# Building a helical binder for a plant Myb-like domain, one residue at a time

The target is a Myb-like domain-containing protein from rosids.

Target sequence: MARGRSMRAPRMRWTSSLHAQFVHAVELLGGHERATPKSVLELMDVKDLTLAHVKSHLQMFRAHKTTEKPAASPGN

Starting design, a 70-residue minibinder: PDFRYRLEVLREFARESRNLRLLYEVAEELYREVLRELEREGDGGELRRILRELRRIISILARRIRDDDN

The structures and binding effects described here are all computed estimates, not measurements, and only experiments could confirm them.

## Helix 1 beside R34

The starting design is the first current lead. The first variant carries two mutations: R6Y in the binder's helix 1 and R18H in the loop after it. Predicted binding is far weaker than the current lead's. In the lead, R6 hydrogen-bonds to the backbone of target residues E27 and L28, despite sitting near the like-charged R34, while R18 only grazes D45. The model offers no trustworthy pose for the variant, so its new contacts can't be read, and the two changes can't be separated. The lead stays as it was.

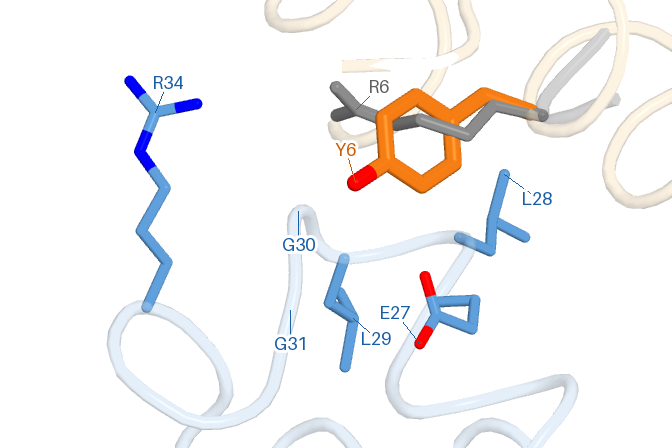
Close-up of R6Y laid onto the earlier design's pose, with the old side chain in gray, the new one in orange and target residues including E27, L28 and R34 in blue. In every panel, a dashed line is a polar contact in that particular model; the text follows the consensus of the predictions, so the two can differ.

E33W changes a single residue in the binder's helix 2. The variant is likely a much looser binder than the current lead, by the model's estimate. E33 forms a salt bridge with the target's R34, pairing a negative charge with a positive one. Tryptophan is large and uncharged, so it can't replace that pairing, which is a plausible reason for the drop. No reliable pose shows where W33 would go. E33 stays in the lead.

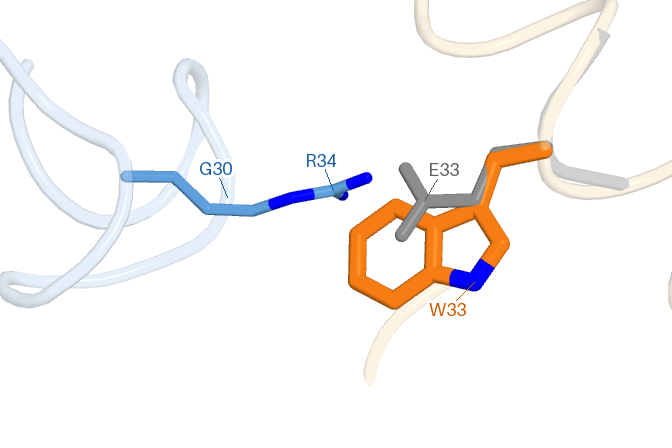
Close-up of E33W laid onto the earlier design's pose, with target residues G30 and R34.

Position 6 comes up again, now with R6H as the only mutation. With histidine in place, predicted binding falls sharply. The arginine's hydrogen bonds to the backbone of E27 and L28 are the contacts at stake. Histidine is polar too, but shorter, and may not reach as well. That remains an inference, because the predicted pose is too uncertain to show what H6 touches. The lead keeps R6.

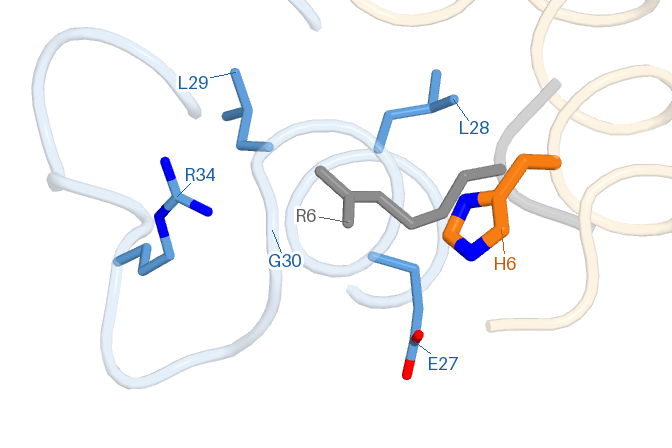
Close-up of R6H beside target residues E27, L28, L29, G30 and R34.

R6D puts an acidic side chain at the same place. The predicted effect on target engagement is a large reduction relative to the current lead. On charge alone, aspartate might look attractive here, since R34 is positive and R6 is not an obvious partner for it. Yet aspartate is much shorter than arginine, and any attraction to R34 evidently doesn't rescue the prediction. Again there is no dependable pose to inspect, and R6 remains.

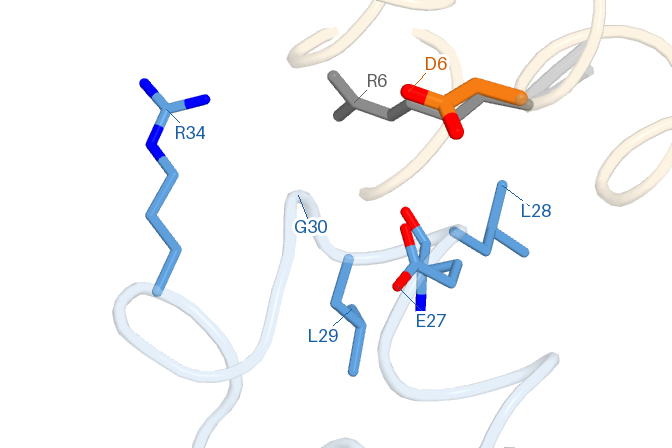
Close-up of R6D laid onto the earlier design's pose, with target residues E27, L28, L29, G30 and R34.

## The H24 face and the connecting loop

The next variant pairs V9F in helix 1 with E33M in helix 2. It is likely a looser binder than the current lead, according to the prediction. V9 packs against the target's H24 and L28. F9 still meets H24 but trades L28 for E27, swapping a greasy neighbor for a charged one. M33, meanwhile, has no lasting contact with the target, so the salt bridge to R34 is gone. Elsewhere, E12 gains a hydrogen bond to H24 and S17 gains one to the backbone of L43, but these don't offset the loss. Either mutation could be responsible, and neither is carried forward.

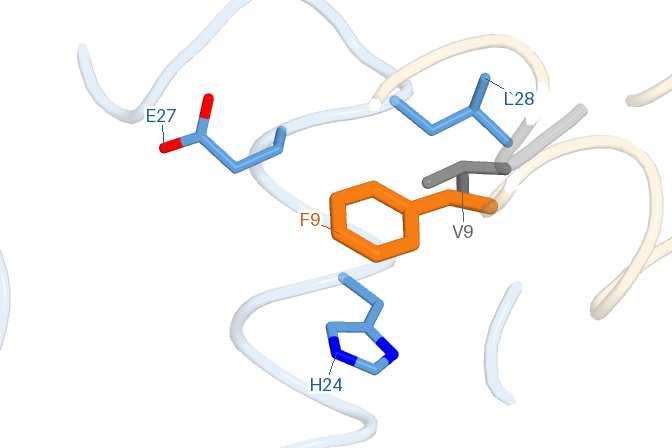
Close-up of V9F with target residues H24, E27 and L28.

R18E reverses the charge at a loop position. With glutamate in place, predicted binding falls. R18 has only a marginal contact with the target's D45, and E18 has no steady contact at all. The small change in contacts hardly accounts for the result by itself, but placing a negative charge near the acidic D45 may be unfavorable. The lead keeps R18.

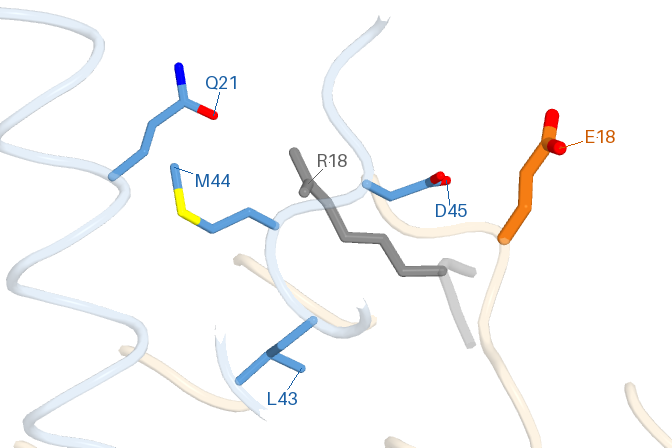
Close-up of R18E near target residues Q21, L43, M44 and D45.

R6E tries the longer of the two acidic side chains at position 6. Predicted target engagement is greatly reduced relative to the current lead. Glutamate has more reach than aspartate, but it is still shorter than arginine and carries the opposite charge. Like the other replacements at this position, it leaves the model without a confident picture of the interface. What the lead has, and the variant can't be shown to keep, is the pair of hydrogen bonds to the backbone of E27 and L28. R6 stays.

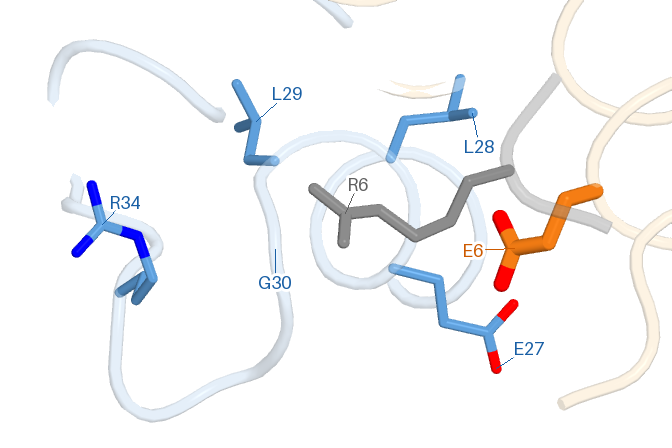
Close-up of R6E with target residues E27, L28, L29, G30 and R34.

Another double variant combines R6Y with F13L, both in helix 1. It is likely a far looser binder than the current lead, again as a prediction. F13 packs against four target residues, H24, A25, L28 and L43, so this variant alters two busy positions at once. No pose is reliable enough to say what Y6 or L13 does, and the pairing doesn't reveal how much each contributes. Both original residues remain in the lead.

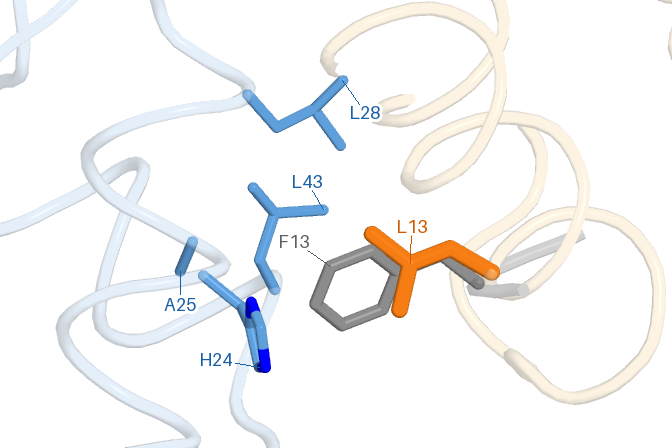
Close-up of F13L laid onto the earlier design's pose, with target residues H24, A25, L28 and L43.

## Position 9 and its neighbor F13

V9I makes a small change in helix 1, exchanging one greasy side chain for a slightly larger one. With isoleucine in place, predicted binding rises strongly. The list of contacts is unchanged: I9 packs against H24 and L28, just as V9 does. The extra bulk may fill the space between those residues better, though the contacts alone don't prove it. V9I is carried forward, and the current lead now has I9.

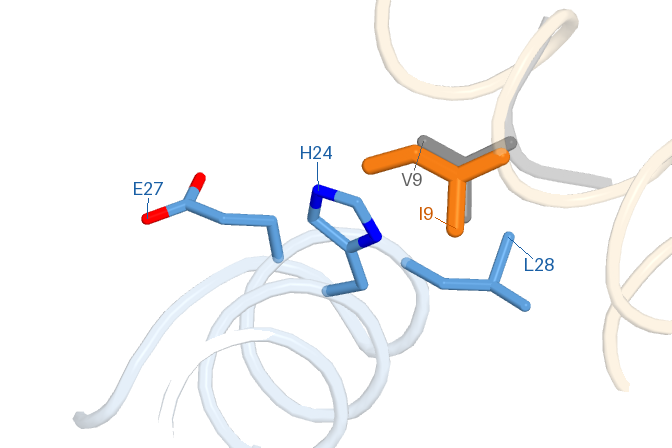
Close-up of V9I with target residues H24, E27 and L28.

I9Q replaces that isoleucine with a polar side chain. Predicted engagement drops far below the current lead's. Q9 still packs against H24 but loses L28. Glutamine is comparable to isoleucine in size but much more polar, so it is probably a poor match for a leucine. The lead keeps I9.

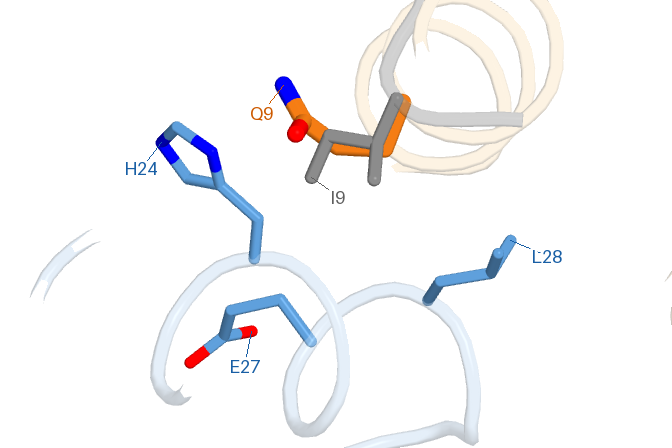
Close-up of I9Q with target residues H24, E27 and L28.

F13L now appears without a partner mutation. The variant is likely looser than the current lead, in the model's estimate. F13's broad packing against H24, A25, L28 and L43 shrinks to a faint touch on L28 and L43. R6 picks up some packing against L28, which doesn't make up the difference. Leucine is greasy but smaller than phenylalanine and lacks its aromatic ring, which probably explains the lost contact. F13 stays.

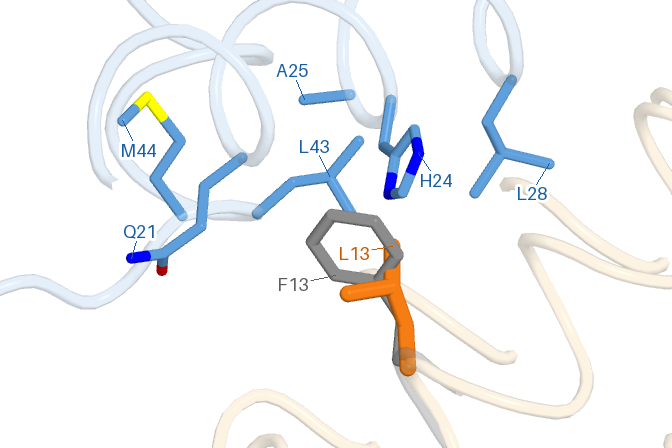
Close-up of F13L with target residues including H24, A25, L28 and L43.

## The loop, the far helix and the end of helix 1

The following variant brings together S17K, in the loop between helices 1 and 2, and I60E in helix 3. With both in place, predicted binding rises. S17 has no steady contact in the lead, whereas K17 hydrogen-bonds to the target's Q21 and to the backbone of M44. Position 60 doesn't touch the target before or after. R6 also gains packing against L28, while L23 loses most of its hold on L43. The new lysine contacts are a likely source of the gain, but I60E was never tested separately, so the credit stays shared. Both mutations join the lead.

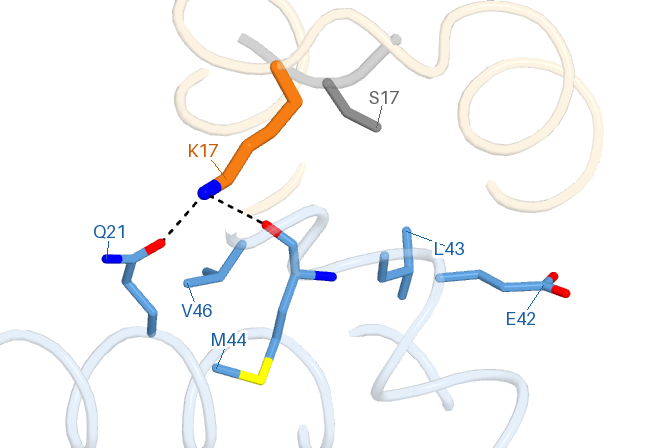
Close-up of S17K with target residues Q21, E42, L43, M44 and V46.

E29R reverses a charge on helix 2. Predicted binding stays level with the current lead's. Neither E29 nor R29 makes a steady contact with the target, which fits the flat result: the swap happens away from the interface. It isn't carried forward.

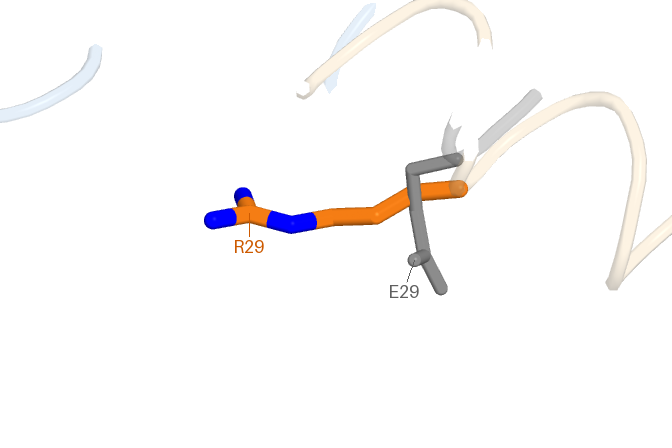
Close-up of E29R, where no target residue is near enough to be drawn.

Y5K sits near the start of helix 1. The effect on predicted target engagement is negligible, leaving the variant comparable to the current lead. Y5 packs against the target's E27, and K5 does the same, with I9 now touching E27 as well. Lysine's positive charge could suit the acidic E27, but no salt bridge appears in the model. The position seems to accept either side chain, and the lead keeps Y5.

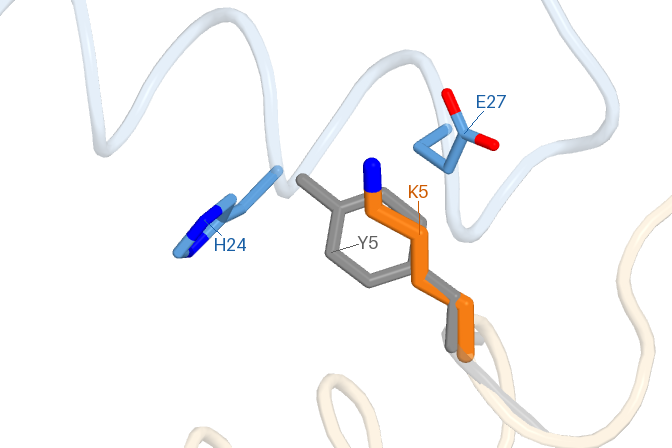
Close-up of Y5K with target residues H24 and E27.

## Between H24 and L43

I9T returns to the middle of helix 1. The variant is likely a much looser binder than the current lead, as predicted. Oddly, T9 still packs against both H24 and L28, and Y5 even gains contact with H24. The contact list therefore doesn't explain the drop. Threonine is smaller and more polar than isoleucine, so a weaker greasy contact is a reasonable guess. I9 remains.

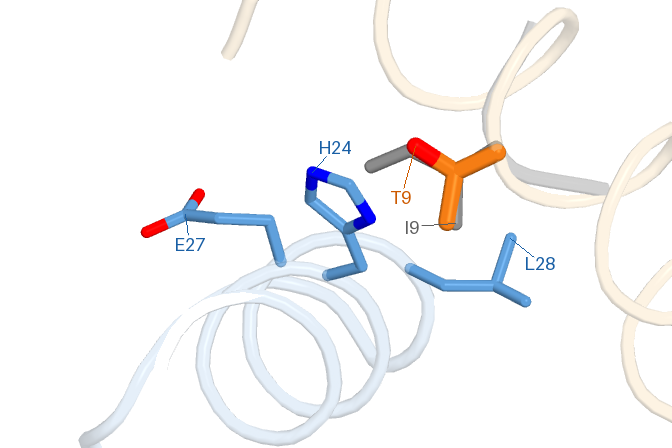
Close-up of I9T with target residues H24, E27 and L28.

L23A trims a side chain on helix 2. With alanine in place, predicted binding falls sharply. That is a large effect for a residue that only brushes L43 in the current lead, and A23 loses even that. The contacts don't account for the size of the drop. Leucine's greasy bulk may matter inside the binder as well, but the model's contacts with the target can't show that. L23 stays.

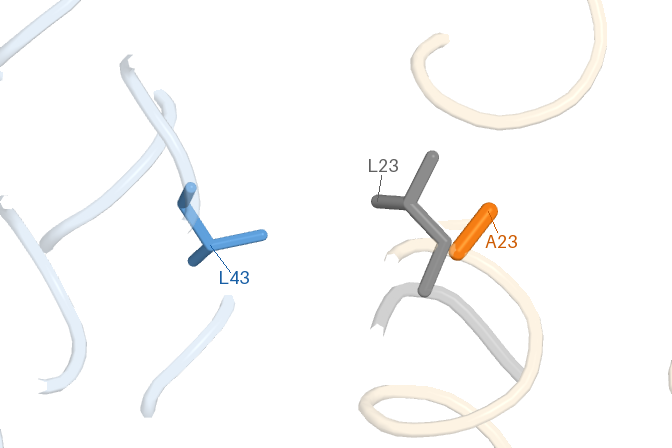
Close-up of L23A beside target residue L43.

L22V, one position earlier on the same helix, swaps leucine for the slightly smaller valine. The predicted effect is improved engagement relative to the current lead. V22 packs against E42 and L43, exactly as L22 does. Nearby, N19 in the loop gains packing against D45. Valine's smaller size may let the surroundings settle more closely, though this is only an inference. L22V is carried forward.

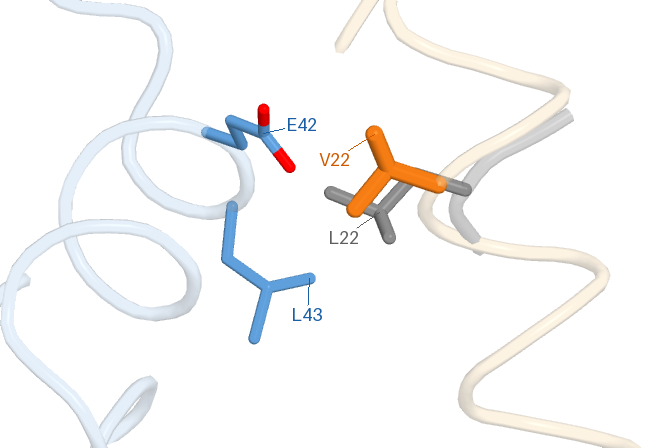
Close-up of L22V with target residues E42 and L43.

V22K puts a long, charged side chain at that position. The variant is likely on par with the current lead, by the model's reckoning. K22 gains a good deal: a salt bridge with E42, a hydrogen bond to S39 and packing against S39, E42 and L43. But K17 loses its contacts with Q21 and M44, and R18 takes over the hydrogen bonds to both. The gains and losses may roughly cancel. V22 stays in the lead.

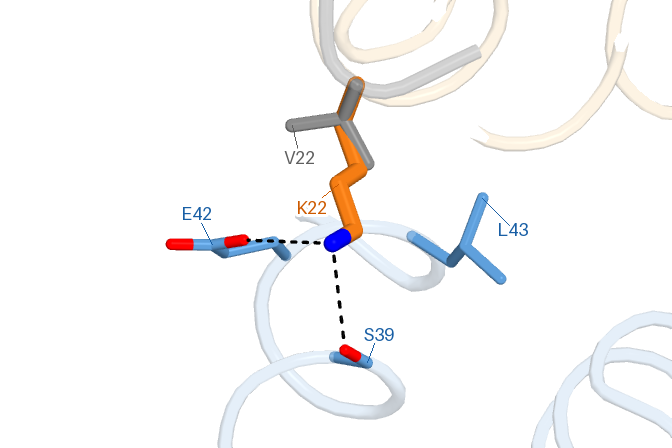
Close-up of V22K with target residues S39, E42 and L43.

The best design overall therefore carries V9I, S17K, I60E and L22V, and is predicted to bind far more tightly than the starting design.

Final design: PDFRYRLEILREFAREKRNLRVLYEVAEELYREVLRELEREGDGGELRRILRELRRIISELARRIRDDDN

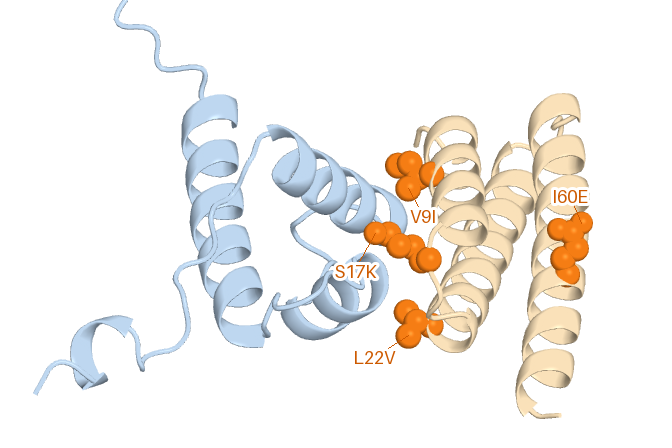
The whole final complex, with the target in pale blue, the binder in pale orange and the side chains that differ from the start as orange spheres.

## What this target wants from a binder

The predictions favor a greasy strip along helix 1 facing H24, L28 and L43. Position 9 wants isoleucine: valine is predicted weaker, and the polar glutamine and threonine much weaker. Phenylalanine also did worse there, but only alongside E33M. Position 13 favors phenylalanine over the smaller leucine.

Around that strip, specific polar partners appear to matter. Position 6 favors arginine, whose side chain reaches the backbone of E27 and L28; histidine, aspartate and glutamate all fare far worse, as does tyrosine in combination with other changes. Lysine is untested there. Position 33 favors glutamate opposite R34, with tryptophan a poor substitute. In the loop, a lysine at 17 that reaches Q21 and M44 looks helpful, though its benefit can't be separated from I60E. An acidic residue at 18, near D45, is best avoided.

On helix 2, position 22 favors valine over leucine and tolerates lysine, while leucine at 23 is worth keeping even though its contact is slight. Positions 5 and 29 look more forgiving in the single swaps tried.